# Reshaping a minibinder against an AB hydrolase-1 domain-containing protein

The target is an AB hydrolase-1 domain-containing protein: MGGTIALEFGASHPDIAAAVVMVDSYVCLPTPFRDAMEIFSEQLKGEDYLKAIEVSLAGLYIPGEDPSIRDAFFRSLRRTHQRVLTQAFDEHILNYDAEPVAARCTVPIAYIGADTSSANVGRLREVQPQIKVGQTIGSGHFSTLLVPDQINAMIRDFAQAYVRGW

The starting binder is: MSSLLSDIDDPDDFVADDDDDDFLDDVPVVKISDDDDGKVRFSNNGSSVSFDLDDGDFSVESLVSKLESFLKDKFGDDSSFLLIALF

Structure prediction before any mutation:
């Protein structure tokens, strides 16, 4: 949900937000995933929701990653109330329409993807042609933990090139 | 190396941990994370605020308003920030 907050804030408060960086955020749901995400939303409301989450976590990782990161993330989700998980998913992932927000945003935007697909980057480029798109190599979703040097370099270069006064 | 922890409790490790990265040390950055036990966290240079999502309205509009309040309360009206969404 961090991506939806950052994008909406950047679009609504250009006097405070100098730029927006989204690191593999779930914004602008990829079109072929919508039906699957609607099914997952219903599974999150069911009695076996933790099993549905455990199965879904495979999409956040690539083979050979350190399992301690995914295990810690799953423990955090197990400690989160089911209603929070379902409402956050529906409000910020399934039902958030990022396209008009991205289109009206006047500050620089960067999206840094991972090996996994979390956003329709092609569609984001169509509605916001000034968006800057990067992608890490060799990391799943948790790229700030797995490949921090790549993330830091991309953020630095983006800020220096496109953010006024930086 | 702070990129790999035994748990995922410290989302601030990546941008400020490199001693060779002087540019990001001088840039006003706000990190936004939501992987902390059903909480959303806004942080800047060791200052942070967290909101328990079970306790209130966590619509996009409500959380944007809370972020505005955090930034204005801590830094006044004349600051600009790089917003970094973590996942």
């Amino acid at each position: 949900m961090g991506g939806t907050i950052a994008l909406e804030f950047g679009a609504s408060h250009p006097d405070i937000a100098a730029a927006v960086v989204m690191v593999d955020s779930y914004v602008c749901l990829p079109t072929p995933f919508r039906d699957a995400m609607e099914i997952f939303s219903e599974q999150l409301k069911g009695e076996d929701y933790l099993k549905a989450i455990e199965v879904s976590l495979a999409g956040l990782y690539i083979p050979g990653e350190d399992p301690s990161i995914r295990d810690a993330f799953f423990r955090s989700l197990r400690r989160t109330h089911q209603r929070v998980l379902t409402q956050a998913f529906d409000e910020h992932i399934l039902n958030y329409d990022a396209e008009p927000v991205a289109a009206r945003c006047t500050v620089p935007i960067a999206y840094i993807g991972a090996d996994t697909s979390s956003a329709n980057v092609g569609r984001l480029r169509e509605v916001q042609p000034q968006i800057k798109v990067g992608q890490t190599i060799g990391s799943g979703h948790f790229s700030t933990l797995l490949v921090p040097d790549q993330i830091n370099a991309m953020i630095r270069d983006f800020a220096q090139a496109y953010v006024r006064g930086w | 190396m702070s990129s790999l922890l035994s748990d995922i409790d410290d989302p601030d490790d990546f941008v400020a941990d490199d001693d060779d990265d002087d540019f990001l040390d001088d840039v006003p950055v706000v990190k936004i994370s939501d992987d902390d036990d059903g909480k959303v966290r806004f942080s800047n240079n060791g200052s942070s605020v967290s909101f328990d999502l079970d306790d209130g309205d966590f619509s996009v509009e409500s959380l944007v308003s809370k972020l505005e309040s955090f930034l204005k309360d801590k830094f006044g009206d004349d600051s600009s920030f790089l917003l970094i969404a973590l996942f």

All structures and binding outcomes here are model predictions, so experiments might tell a different story.

## The paired strand and nearby loops

The first variant is p.Leu67Arg/p.Phe81Leu/p.Leu82Lys. In the starting binder, our initial reference, Leu67 touches target Phe9, Phe81 pairs with the target's backbone, and Leu82 meets target Ala19, Val21 and Trp166. After these swaps, the binder is predicted to hold on far more loosely. No reliable pose emerges, perhaps because two charges land on greasy surfaces.

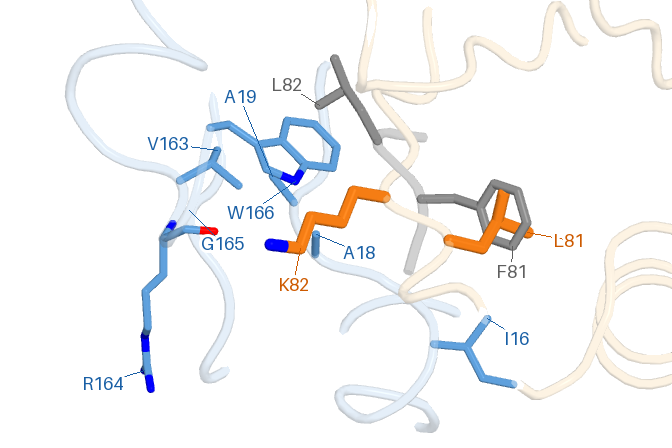
Swaps p.Leu82Lys/p.Phe81Leu on the earlier pose near target Ile16, Ala19 and Trp166, with old side chains gray, new ones orange and target residues blue. Throughout, dashed lines are the polar contacts of just the one model drawn; the text goes by what most predictions agree on, which may be fewer bonds.

In p.Asp7His/p.Leu67Tyr/p.Phe87Leu, Asp7 has no steady partner, Leu67 touches target Phe9, and Phe87 rests on target His141, Phe142 and Thr144. Relative to the reference, predicted binding is much worse. Tyr67 keeps its partner, while Leu87 loses target Thr144 and binder Asp34 loses a hydrogen bond. No single swap can be blamed.

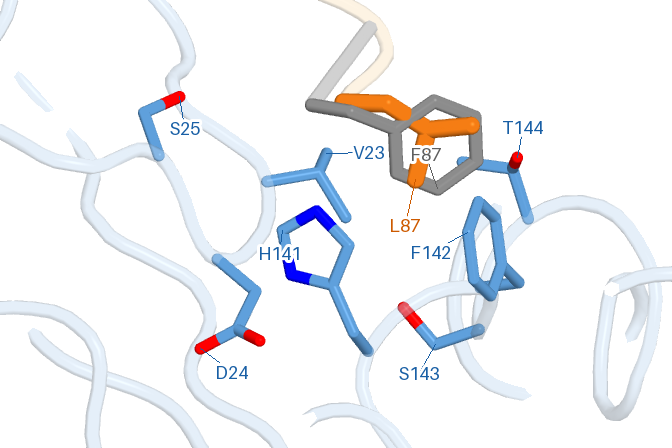
Swap p.Phe87Leu beside target His141, Phe142 and Thr144.

Next, p.Asp7Ser/p.Phe14Leu/p.Asp34Ser changes Asp7 along with Phe14, which contacts target Thr144 and Asn152, and Asp34, which hydrogen-bonds to target Met1's backbone. Here's the deal: predicted binding is worse. The pose shifts, and none of the new residues finds a steady contact. Serine may be too short to replace Asp34.

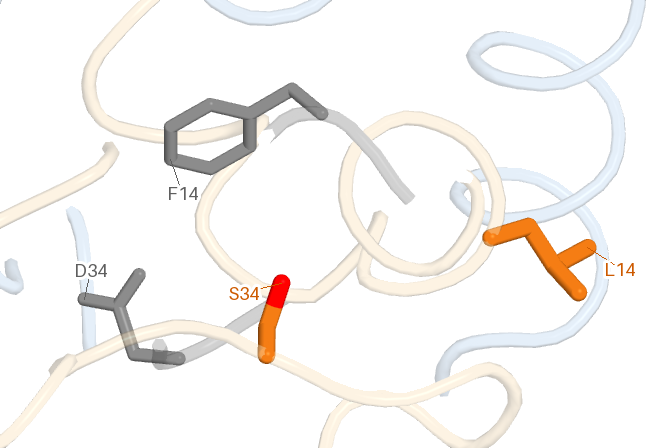
Swaps p.Phe14Leu/p.Asp34Ser, with the old binder laid onto the new pose.

With p.Leu24Met/p.Ile84Met/p.Ala85Phe, the old Leu24 only grazes the target, Ile84 touches target Ile155, and Ala85 pairs with the backbone of target Val21 and Val23. Introduce these swaps and you get a steep decline in predicted binding. Phe85 touches more residues but loses the bond to target Val23, suggesting that its bulk pries the strands apart.

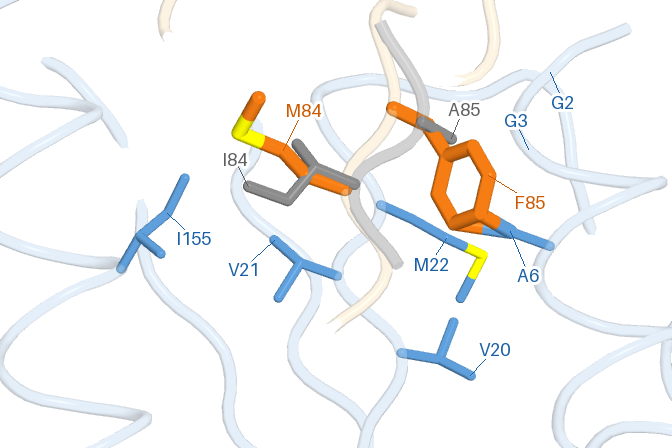
Swaps p.Ala85Phe/p.Ile84Met near target Gly2, Gly3, Val21 and Ile155.

The p.Asp34Asn/p.Ser59Gly/p.Ser80Phe variant replaces target Met1's hydrogen-bond partner and two serines that skim the surface. Compared with the reference, it is predicted to reduce affinity. Phe80 spreads over target Asp15 through Ala18, but Asn34 loses the bond, and binder Asp37 and Gly38 lose theirs to target Ser76 and Thr80. The loosened loop may outweigh the added packing.

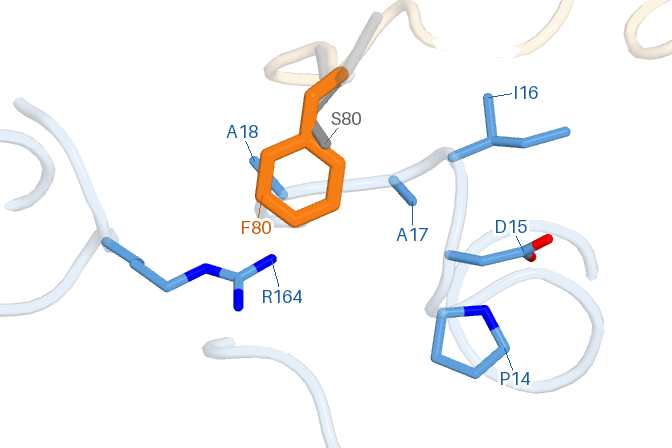
Swap p.Ser80Phe beside target Asp15, Ile16, Ala17 and Ala18.

## The helices and their surroundings

In p.Ile8Arg/p.Phe14Gln/p.Phe23Val, the outgoing residues touch target Ile69, Thr144 and a patch including Trp166, respectively. After the swaps, the modelled binder holds on about as tightly as the reference. Arg8 and Gln14 have no steady partners, and Val23 retains only target Arg156 and Gln160, so the lost contacts probably contribute little.

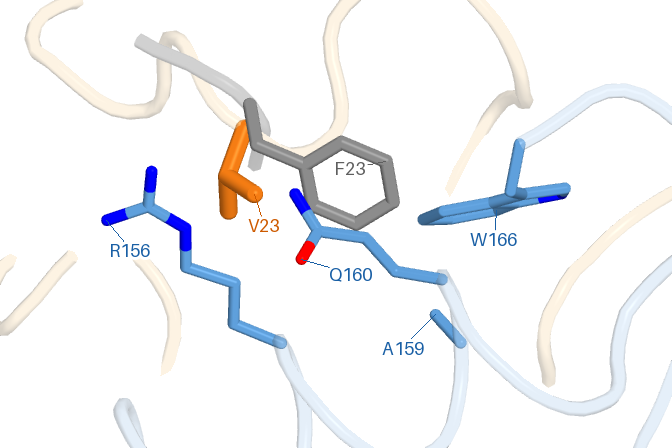
Swap p.Phe23Val near target Arg156, Ala159, Gln160 and Trp166.

Then p.Ser3Thr/p.Asp34Pro/p.Glu68Leu alters the unengaged Ser3, Asp34 at target Met1, and Glu68 on target Phe9 and His13. Relative to the reference, it is expected to bind worse. Leu68 keeps both partners, but Pro34 lets go and neighboring hydrogen bonds disappear, again pointing to that loop.

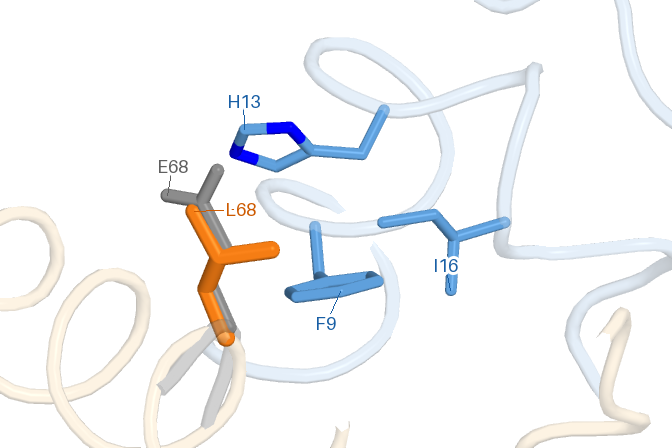
Swap p.Glu68Leu beside target Phe9 and His13.

The p.Val60Phe/p.Ala85Tyr/p.Phe87Val variant changes Val60, nestled among target Thr4, Glu8, His92 and Tyr96, plus strand-paired Ala85 and Phe87 on target His141. The verdict is much worse predicted binding. Phe60 and Tyr85 lose backbone bonds to target Glu91 and Val23, respectively, and Val87 loses target Thr144. Both new rings may be too large for their sites.

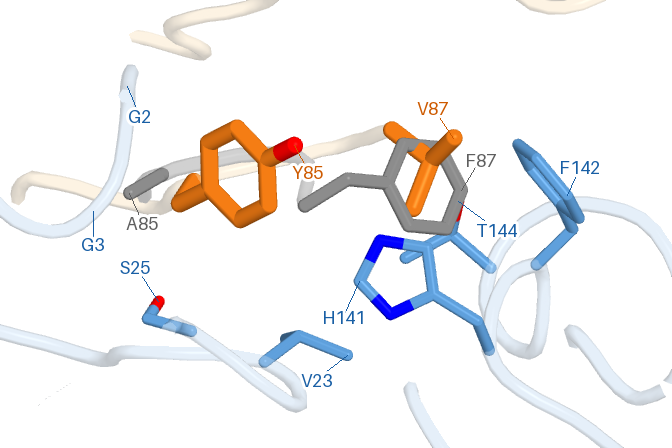
Swaps p.Ala85Tyr/p.Phe87Val near target Gly2, Val23, His141 and Phe142.

In p.Ile8Leu/p.Leu53Glu/p.Glu68Ala, Ile8 starts on target Ile69, Leu53 on target Met1 and Val84, and Glu68 on target Phe9 and His13. Make these swaps and predicted binding drops sharply. Glu53 gains a salt bridge to target Arg83, but both it and binder Asp34 lose target Met1. Leu8 and Ala68 also shed contacts, and an ion pair apparently cannot compensate.

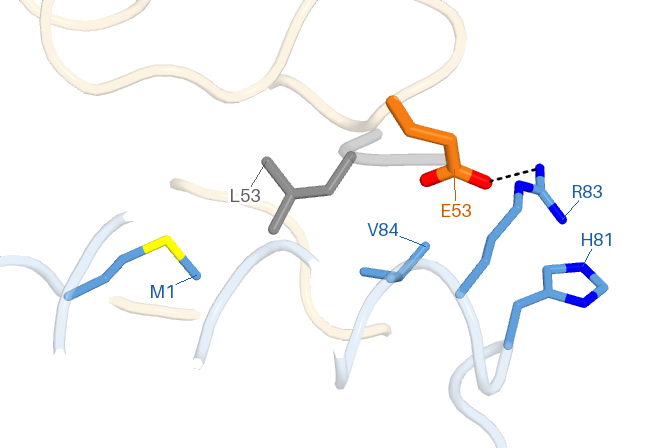
Swap p.Leu53Glu near target Met1, Arg83 and Val84.

## The loops around the rim

The p.Asp21Asn/p.Val27Leu/p.Phe58Val variant replaces Asp21, salt-bridged to target Arg156, Val27 on target Trp166, and Phe58 on target Val84 and Gln87. Compared with the reference, it is predicted to enhance affinity, and all three swaps carry forward. The salt bridge goes, Leu27 keeps its partner, and Val58 retains target Gln87 and a backbone bond to target His92. Binder Val29 and Ser80 gain contacts with target Trp166 and Ala18, so the benefit may be indirect.

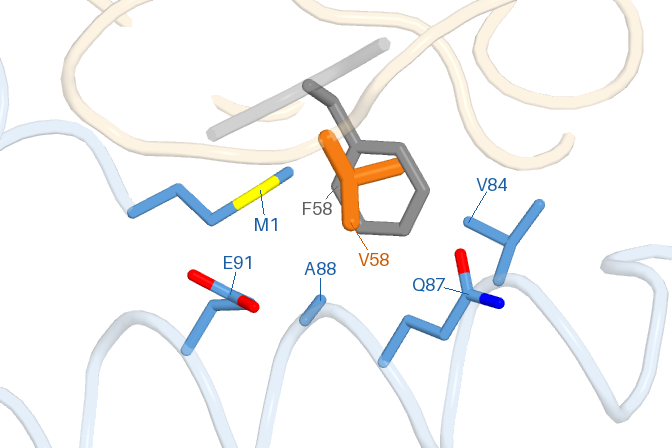
Swap p.Phe58Val near target Val84, Gln87 and Ala88.

Next comes p.Phe14Glu/p.Ser79Lys/p.Ser80Thr. In the new reference, Phe14 lies on target Ala72, Phe73 and Phe142, Ser79 brushes target Asp15, and Ser80 hydrogen-bonds to target Ile16 and Ala18. After the swaps, the predicted grip is about as tight. Glu14 disengages and Thr80 simply rests on target Ile16, suggesting that the old contacts are dispensable.

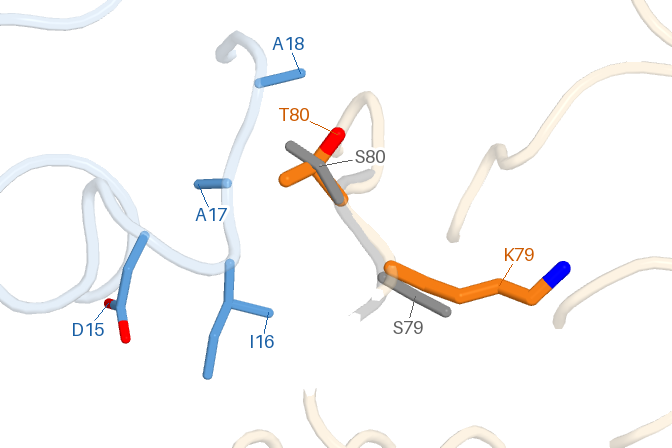
Swaps p.Ser80Thr/p.Ser79Lys beside target Asp15, Ile16 and Ala18.

In p.Pro11Asn/p.Leu27Arg/p.Phe87Lys, Pro11 starts free, Leu27 on target Trp166, and Phe87 on target His141, Phe142 and Thr144. Relative to the reference, predicted binding is about the same. Arg27 still meets target Trp166, and Lys87 keeps target His141 and Phe142. Their long carbon stems may stand in for hydrophobic side chains.

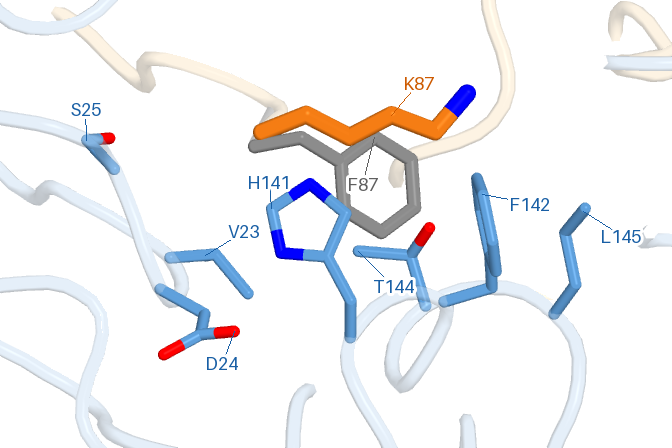
Swap p.Phe87Lys near target His141, Phe142 and Thr144.

The p.Asp54Asn/p.Ser59Tyr/p.Leu63Phe variant changes Asp54, bonded to target His81 and Arg83, Ser59, grazing target Glu91, and Leu63 on target Ile5. The upshot is better predicted binding, and this becomes the reference. Asn54 bonds to the backbone of target Arg79 and His81, plausibly because its amide can donate hydrogen bonds where aspartate cannot. Tyr59 leans on target Glu91, and Phe63 spans target Met1 and Ile5. Any of the three could be helping.

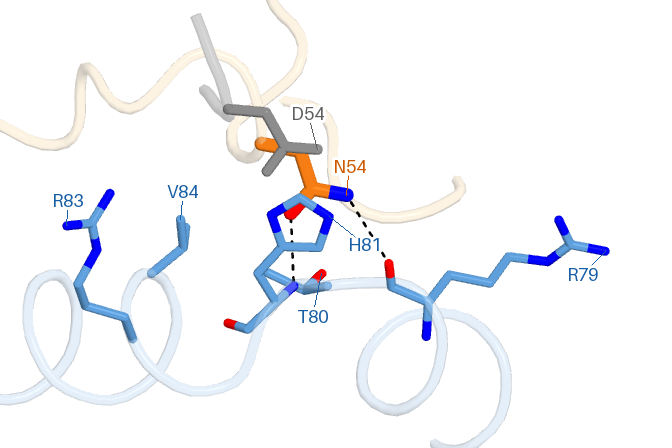
Swap p.Asp54Asn beside target Arg79, Thr80 and His81.

In p.Val15Leu/p.Phe23Met/p.Leu24Ser, only Val15 starts engaged, touching target Thr144, Pro148, Ile151 and Asn152. Introduce these swaps and you get no real shift in predicted binding. Leu15 covers the same patch, though without the backbone bond to target Asn152, while Met23 and Ser24 stay free. Either hydrophobic side chain seems to fit position 15.

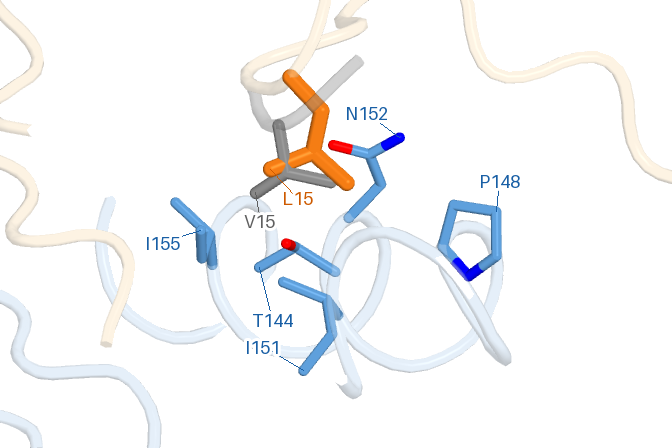
Swap p.Val15Leu near target Thr144, Pro148, Ile151 and Asn152.

## Around the target's first helix

With p.Phe42Leu/p.Asn54Ala/p.Val60Arg, the old Phe42 brushes target Ile5, Asn54 bonds to the target's backbone, and Val60 sits among target Thr4, Glu8, His92 and Tyr96. Compared with the reference, the variant is predicted to reduce affinity greatly. Arg60 forms a salt bridge with target Glu91, but Ala54 loses its hydrogen bonds and Leu42 has no steady partner. Those losses, or crowding at position 60, may be responsible.

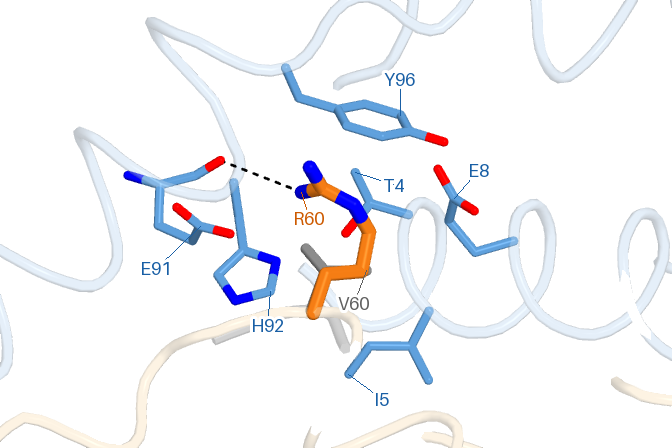
Swap p.Val60Arg among target Glu8, Glu91, His92 and Tyr96.

The p.Ile32Ala/p.Leu82Glu/p.Leu83Val variant replaces Ile32 on target Gly2 and Ala6, Leu82 on target Ala19 and Trp166, and Leu83 on target Phe9 and Ala17. After these swaps, the modelled binder holds on far more loosely. Val83 keeps its strand pairing, but Ala32 loses contact and Glu82 sits against greasy target Val21. The pose shifts, bringing binder Glu61 and Glu68 near target Glu8 and Asp15. Lost packing and poorly placed charge probably both hurt.

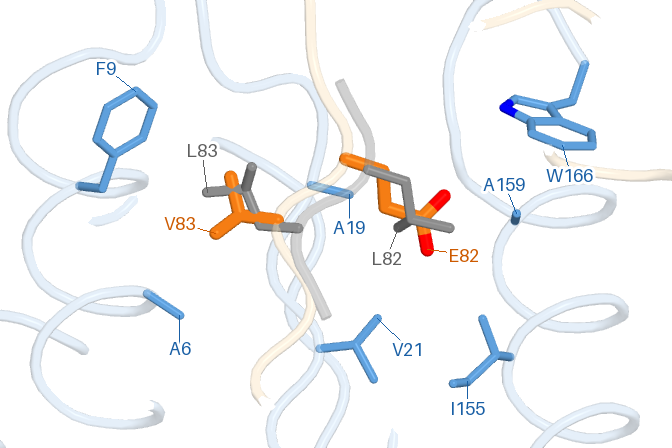
Swaps p.Leu83Val/p.Leu82Glu near target Phe9, Ala19, Val21 and Trp166.

## What the interface asks for

The best predicted design carries p.Asp21Asn/p.Val27Leu/p.Asp54Asn/p.Phe58Val/p.Ser59Tyr/p.Leu63Phe: MSSLLSDIDDPDDFVADDDDNDFLDDLPVVKISDDDDGKVRFSNNGSSVSFDLNDGDVYVESFVSKLESFLKDKFGDDSSFLLIALF

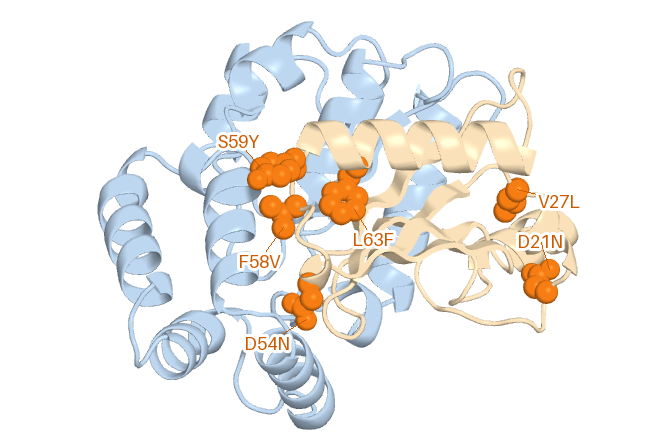
The final complex, with the target pale blue, the binder pale orange and side chains changed from the start as orange spheres.

Because the swaps come in groups, lessons about single positions are inferences. The predictions favor a binder strand paired with the target's backbone from Ile16 to Val23, with hydrophobic side chains at binder positions 81 to 84 and a small alanine at 85. Against the target's first helix, they favor a greasy binder face made of Ile32, compact Val60, Phe63 and Leu67. In the binder's loops, they favor Asp34 and Asn54 for hydrogen bonds to the target's backbone, with Leu53, Val58 and Tyr59 for packing.

Binder positions 14, 23, 27 and 87 appear tolerant in the designs where they are varied. The predictions argue against charge at 53 or 82, bulky side chains at 60 or 85, and replacing Asp34. They also give no support to trading existing packing and hydrogen bonds for a new salt bridge.